Designing an antibody Fv against a Parcubacteria MIP18 family-like domain-containing protein

Our target is a MIP18 family-like domain-containing protein from the Parcubacteria group.

Target sequence: MLQLSDLLSRFKGISNTEKIKKEVAGQEITTIIGVPVTYQQIAISKNTLILKVQPIIKSEVMLKKEELLQKIKNIPGLEHITSIQ

Starting heavy (HC) and light (LC) chains, each numbered sequentially: VH: DVQLQESGPSLVKPSQTLSLTCSVTGDSVSSDGWSWIRKFPGNRLEYMGYVAIFGKPVYNPSLKSRISITRDTSKNQYYLDLNSVTTEDTATYYCANARGRYWGQGTLVTVSA VL: DIVLTQSPATLSVTPGNSVSLSCRASQSVDIFLHWYQQKSHESPRLLIKYAYMSLSGIPSRFRGRGRGTRFRLSINSVETEDFGMYFCQQFNQHPFTFGGGTKLEIK

Computed backbone of the complex, before any changes:
């Protein structure tokens, strides 16, 4: 698994590294669930990933929470995530 | 580790339905998104579509009226059905997880009278 | 559909020399571009994701760069095991599309 520091060093000249992390996370999650998730809909609080999505999508996420967490831990910068809200 | 294996006919007649199976080991078919990709003679690759973790399919619009991707959690398999095939559907078909990390070995399907 | 144009179609190189492969998108795909390697009789192998990120186990001689519409894959000091096809793939929007490929062959 690539470390986040390696990713950030390759994006030299990019103005917002936190935005890049959320863009990558958003695209990974979008592909897994088949519903668009933008960087603005993602917040990270300690070990928790917060998805700002419509209630019906949130319900499906929570039904598949454990499966999603296993896939999310393989996303660079999210290896420490243990919960989804 | 995750492994994928395509199975199905190697020869299909024009106008018939091409049906392929991907058998998944090392992960649950209900725990990821799963895709079909094909490679035509001449090395052109086409992303046909995938079924997302929630069960929703996402199809290439060029195939929308002909394609179906479904899954069976009890067999840990997912499927491609491509209707009304022509010789232009001759290709090597690959199953893969939707993010492209794990691929099957590919299976050549020839469409010929 | 987003068209990815790879050039050159064929690149002949002597092992030990360095090469750079080009992928140009018909519209911006931001960083949402993968590079795959495919050797004869094998499945595609994901080398680089998000334009820059090498997967674990990929030799450091493979480097990706670019954003938007212009992308490159560099291979420093090409080894004999590197010969084969290289494809770029965008996943910015559906349908996901592939480039036509660059064949890397021994000179």
């Amino acid at each position: 698994m690539l470390q986040l520091s390696d990713l950030l060093s390759r994006f030299k000249g990019i103005s917002n590294t936190e935005k890049i992390k959320k863009e990558v996370a958003g695209q990974e999650i979008t592909t897994i669930i088949g519903v668009p998730v933008t960087y603005q809909q993602i917040a990270i609080s300690k070990n928790t990933l917060i998805l700002k999505v419509q209630p019906i999508i949130k319900s499906e996420v929570m039904l598949k929470k454990e499966e999603l967490l296993q896939k999310i831990k393989n996303i660079p910068g999210l290896e420490h995530i243990t919960s989804i809200q | 580790d995750v492994q994928l294996q395509e199975s199905g006919p190697s020869l299909v007649k024009p106008s018939q339905t091409l049906s392929l199976t991907c058998s998944v080991t090392g992960d649950s078919v209900s725990s990821d998104g799963w895709s079909w990709i094909r490679k035509f003679p001449g090395n052109r690759l086409e992303y046909m579509g995938y079924v997302a973790i929630f069960g929703k399919p996402v199809y290439n619009p060029s195939l929308k009226s002909r394609i179906s991707i479904t899954r069976d959690t009890s067999k840990n398999q997912y499927y491609l059905d491509l209707n009304s095939v022509t010789t232009e559907d001759t290709a090597t078909y690959y199953c893969a997880n939707a993010r492209g990390r794990y691929w099957g070995q590919g299976t050549l399907v020839t469409v010929s009278a | 559909d987003i068209v990815l144009t790879q050039s050159p179609a064929t690149l002949s190189v002597t092992p030990g020399n360095s090469v750079s492969l080009s992928c140009r998108a018909s519209q911006s795909v931001d960083i949402f571009l993968h590079w795959y390697q495919q050797k004869s009789h094998e499945s595609p192998r994901l080398l680089i994701k998000y334009a820059y990120m090498s997967l674990s186990g990929i030799p450091s001689r493979f480097r990706g760069r670019g954003r938007g519409t212009r992308f490159r894959l560099s291979i420093n000091s090409v080894e004999t095991e590197d010969f084969g096809m290289y494809f770029c793939q965008q996943f910015n929007q559906h349908p996901f599309t592939f480039g036509g490929g660059t064949k890397l062959e021994i000179k």

Every structure and effect here comes from comparing computed models, and nothing is measured.

Our first candidate has phenylalanine in place of HC Ile53, lysine in place of HC Phe54 and leucine in place of LC Ser54. Ile53 and Phe54, in CDR-H2, pack around the target's Ile33 and Lys64, while Ser54 hydrogen-bonds to its Arg10. If we introduce these mutations, we see far looser predicted binding than with the starting design, our baseline. No reliable pose emerges. Lysine may suit the hydrophobic patch poorly, but we cannot separate the mutations.

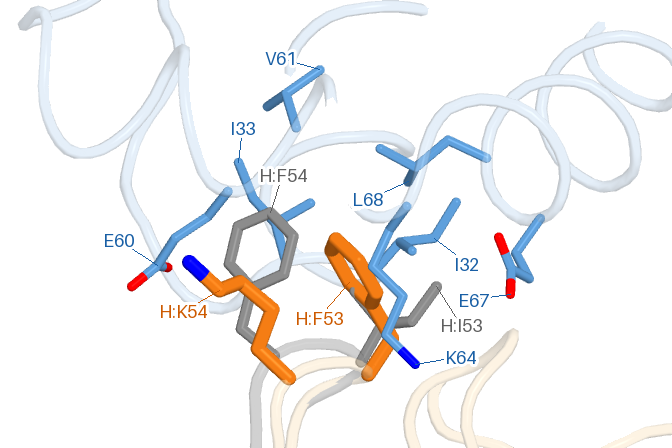
HC Phe53 and Lys54 are overlaid on the baseline pose near target Ile33 and Lys64, with old side chains gray, new ones orange and target residues blue. The close-ups each come from a single predicted structure, whose polar contacts are dashed; some don't hold up in repeat predictions, and the text doesn't count them.

Next come tryptophan in place of HC Asp27, which forms a salt bridge with target Lys71, and valine in place of LC Tyr52, which touches target Arg10. Carrying these, the binder is severely impaired in predicted binding. Its placement becomes uncertain, perhaps partly because tryptophan cannot pair with lysine's charge.

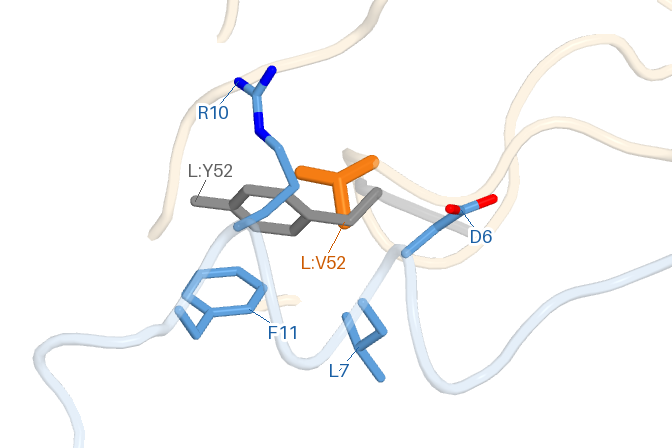
Valine replaces LC Tyr52 near target Arg10 and Phe11.

Now consider tryptophan in place of LC Phe96, a CDR-L3 residue that only grazes target Thr31. With it, the binder is predicted to outbind the baseline. The larger ring rests against Thr31, which seems to outweigh losing the HC Asp32 salt bridge and the LC Ser54 hydrogen bond. This becomes our baseline.

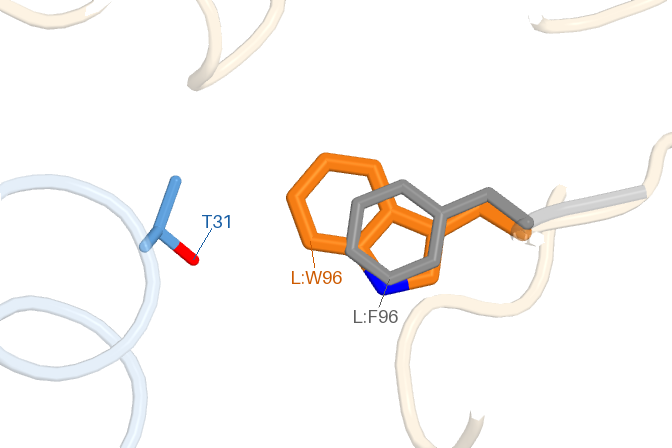
Tryptophan replaces LC Phe96 beside target Thr31.

In CDR-H1, we try lysine in place of HC Ser31 and glutamate in place of HC Asp32, which lie against target Glu67 and Lys71 respectively. The pair leaves us a weaker binder in the model. Glu32 bridges to Lys71, but HC Asp27 loses its own bridge, and HC Ser30 its hydrogen bond to target Lys64. Longer side chains may unsettle this loop.

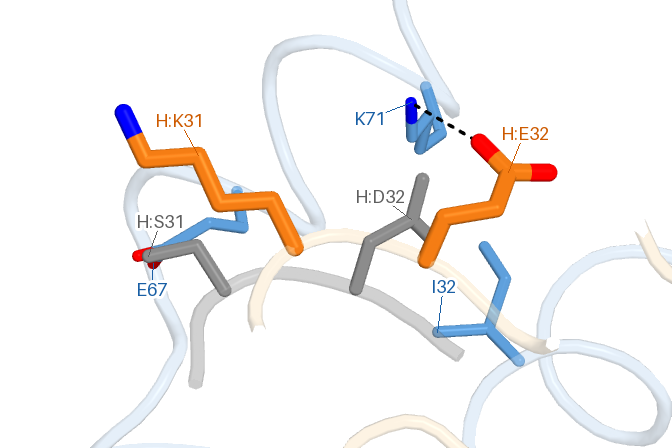
HC Lys31 and Glu32 appear with target Glu67 and Lys71.

The next candidate has leucine in place of HC Asp32, beside target Lys71, and tyrosine in place of HC Phe54, which contacts target Ile33, Glu60 and Lys64. It is predicted to engage the target far less strongly than the baseline does. The model cannot dock it convincingly, and either the lost charge or the added hydroxyl could be responsible.

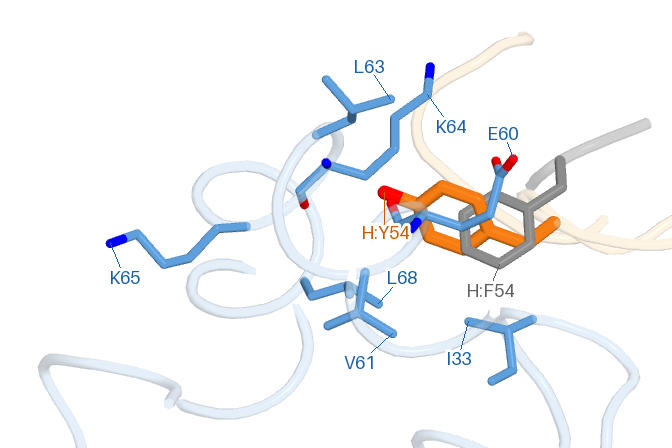
HC Tyr54 is overlaid on the baseline pose near target Ile33, Glu60 and Lys64.

Take alanine in place of HC Gly33 and glutamine in place of HC Gly100, neither glycine having a steady target contact. If we introduce both, we see tighter predicted binding. Ala33 meets target Ile32, HC Asp32 regains its salt bridge, and Gln100 makes no lasting contact. The alanine methyl plausibly fills a small gap, though it is not tested alone. We carry both forward.

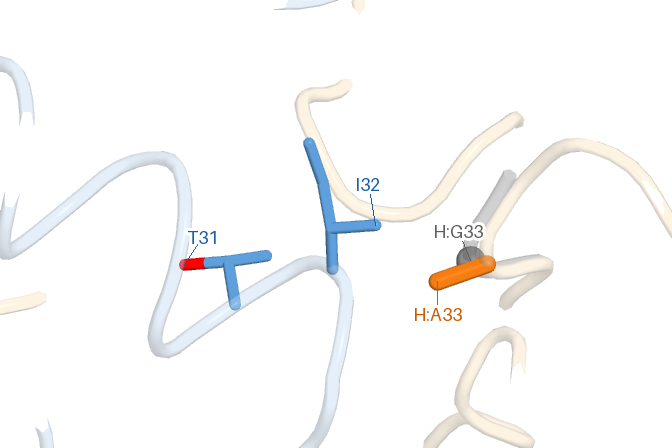
Alanine replaces HC Gly33 near target Thr31 and Ile32, with the old binder laid onto the new pose.

Now we put glutamine in place of HC Ala98, which brushes target Thr31, and histidine in place of LC Trp96, which packs against it. Carrying these, the binder is greatly impaired in modelled binding. There is no dependable pose, but this area may prefer nonpolar partners.

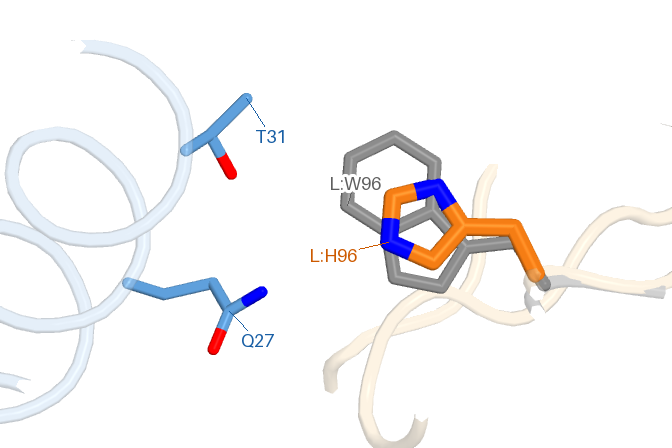
LC His96 is overlaid on the baseline pose near target Gln27 and Thr31.

On the LC, we try serine in place of Tyr52, glutamate in place of Met53 and threonine in place of Trp96. Tyr52 now has no steady contact, Met53 skims target Val24 and Pro76, and Trp96 covers target Thr31. With these mutations, the binder is predicted to underperform the baseline badly. Again no pose is trustworthy, and again the loss of tryptophan is one suspect.

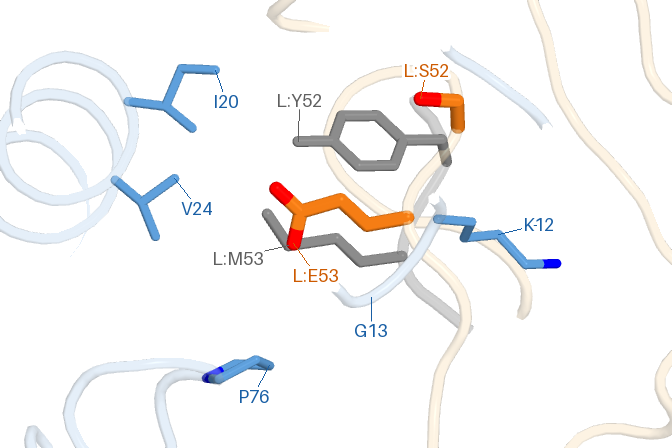
LC Glu53 and Ser52 are overlaid on the baseline pose near target Ile20, Val24 and Pro76.

Here is serine in place of HC Asp32, which both packs and pairs its charge with target Lys71. This mutation alone leaves us a much weaker predicted binder, without a settled pose. Given the leucine and glutamate candidates, we can infer that both negative charge and short length matter here.

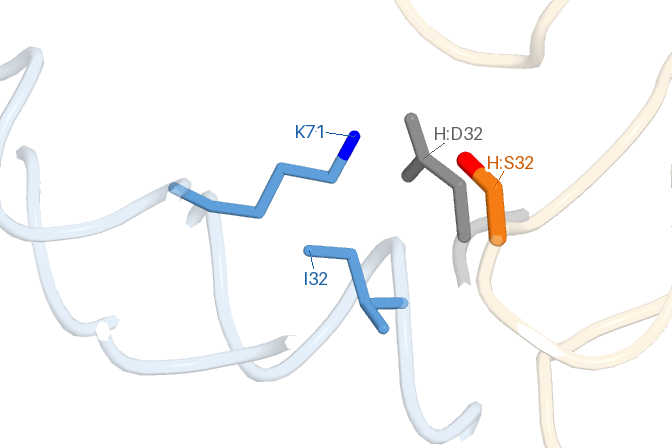
Serine replaces HC Asp32 near target Ile32 and Lys71.

Next are glycine in place of HC Arg99 and leucine in place of LC Ile31. Arg99, in CDR-H3, bridges to target Glu28 and lies across Thr31 and Ile32, while Ile31 grazes target Glu23 and Val24. This candidate engages the target far less strongly than the baseline in the model. Gly99 hardly reaches Thr31 and Leu31 stays marginal, so the missing arginine is the likelier cause.

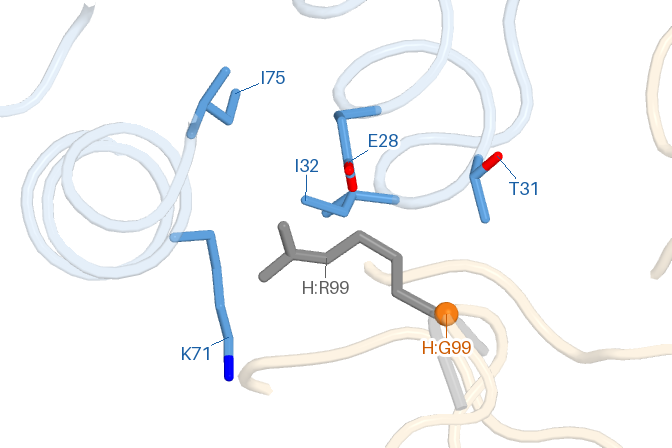
Glycine replaces HC Arg99 near target Glu28, Thr31 and Ile32.

Consider histidine in place of LC Tyr50, which contacts target Val24, Gln27 and Glu28. If we introduce it, predicted binding holds about steady. Histidine preserves the hydrogen bond to Glu28 and the packing on Val24 and Gln27, so a smaller polar ring apparently suffices. The baseline keeps its tyrosine.

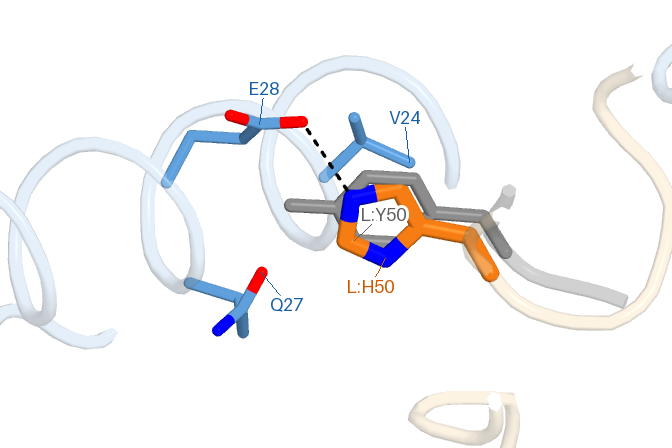
Histidine replaces LC Tyr50 beside target Val24, Gln27 and Glu28.

Then we have aspartate in place of HC Arg99, the salt-bridge partner of target Glu28. Carrying it, the binder is heavily impaired in predicted binding. Asp99 makes no stable contact, and CDR-H1 loses contacts with target Glu67 and Lys71. Together with the glycine result, this suggests the site needs arginine's reach and positive charge.

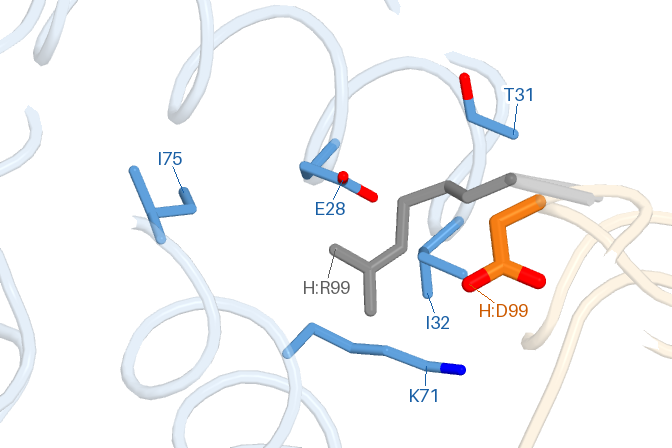
Aspartate replaces HC Arg99 near target Glu28, Thr31 and Ile32.

Now take arginine in place of LC Phe91, which packs against target Gln27 and hydrogen-bonds to it through the backbone. With arginine there, the binder is expected to outbind the baseline. The backbone bond survives, the ring's packing goes, and HC Ile53 picks up target Leu68. These contacts do not clearly explain the gain, but we carry Arg91 forward.

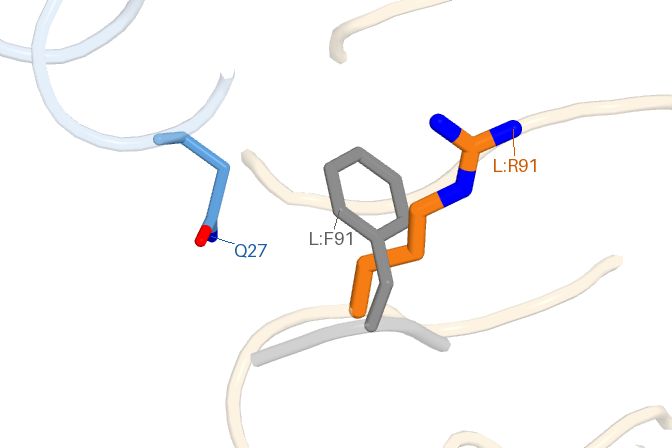
Arginine replaces LC Phe91 beside target Gln27.

The next candidate has threonine in place of HC Pro57, tyrosine in place of LC Asp30 and valine in place of LC Leu55. Only Asp30 has a steady target neighbour, the similarly charged Glu23. These mutations leave us a stronger predicted binder. Tyr30 packs against Glu23 and hydrogen-bonds to it, while the others make no regular contact. Trading repulsion for attraction is the likely reason, though it is not isolated. All three enter the baseline.

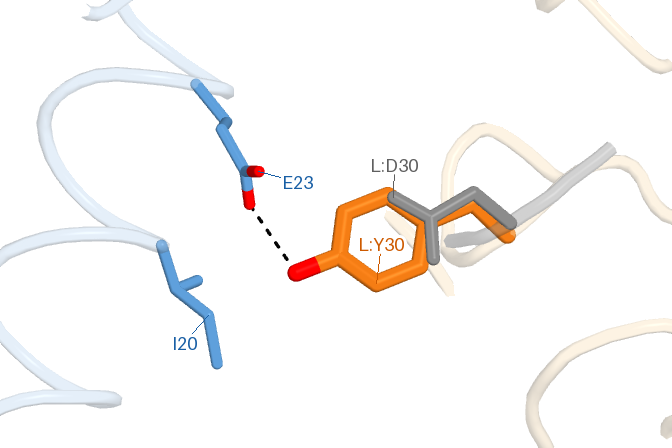
Tyrosine replaces LC Asp30 near target Ile20 and Glu23.

We next put tyrosine in place of HC Ile53, glutamine in place of LC Tyr30 and proline in place of LC Arg91. The old residues contact the target's Ile32 and Leu68 patch, Glu23 and Gln27 respectively. This candidate is modelled to engage the target far less strongly than the baseline. Tyr53 and Pro91 keep their backbone bonds, but Tyr53 loses Leu68, Gln30 scarcely meets Glu23, and HC Tyr50 loses its hydrogen bond to target Thr31. The damage may be shared.

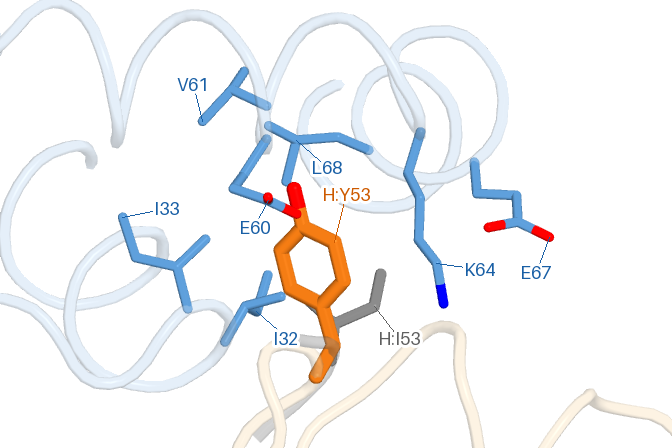
Tyrosine replaces HC Ile53 near target Ile32, Ile33, Lys64 and Leu68.

Now come threonine in place of HC Ser31, against target Glu67, and methionine in place of LC Tyr30, against target Glu23. If we introduce both, we see looser predicted binding. The threonine still touches Glu67, but methionine only brushes Glu23, and HC Lys56 loses a hydrogen bond to target Gly34. As with glutamine, the missing phenol ring may matter, so the baseline stands.

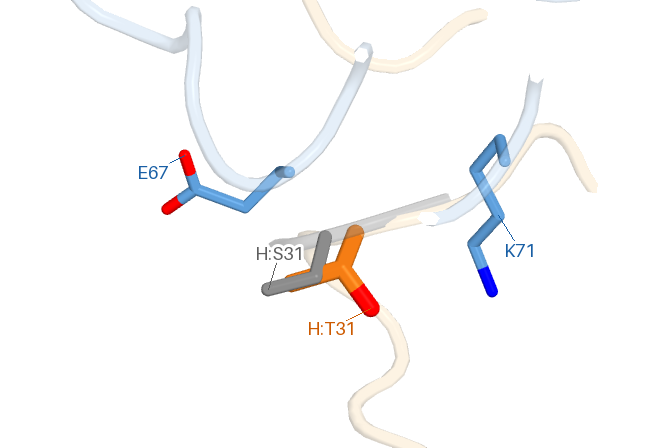
Threonine replaces HC Ser31 near target Glu67 and Lys71.

Our best design therefore carries HC Ala33, Thr57 and Gln100 with LC Tyr30, Val55, Arg91 and Trp96. It is predicted to bind far better than the start, with a confidently modelled interface.

Final sequences: VH: DVQLQESGPSLVKPSQTLSLTCSVTGDSVSSDAWSWIRKFPGNRLEYMGYVAIFGKTVYNPSLKSRISITRDTSKNQYYLDLNSVTTEDTATYYCANARQRYWGQGTLVTVSA VL: DIVLTQSPATLSVTPGNSVSLSCRASQSVYIFLHWYQQKSHESPRLLIKYAYMSVSGIPSRFRGRGRGTRFRLSINSVETEDFGMYFCQQRNQHPWTFGGGTKLEIK

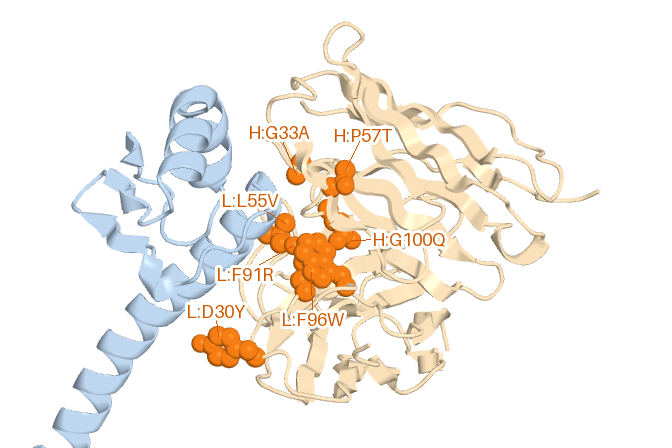
The final complex shows the target in pale blue, the binder in pale orange and side chains that differ from the start as orange spheres.

So what does this target want? Around its Thr31, Ile32 and Ile33, the predictions favor close nonpolar packing: a large ring at LC 96, probably a methyl at HC 33, and the original HC Ile53 and Phe54, although those two are only changed alongside other mutations. They favor opposite charges nearby, with HC Arg99 facing target Glu28 and the short HC Asp32, supported by Asp27, facing target Lys71.

Along the target helix carrying Glu23, Gln27 and Glu28, they favor hydrogen-bonding rings: tyrosine at LC 30, and tyrosine or histidine at LC 50. They also prefer arginine to phenylalanine at LC 91, for unclear reasons. They argue against acids facing the target's glutamates, removing the charge at HC 32 or 99, shrinking LC Trp96 and, more tentatively, enlarging HC Ser31 or Ile53.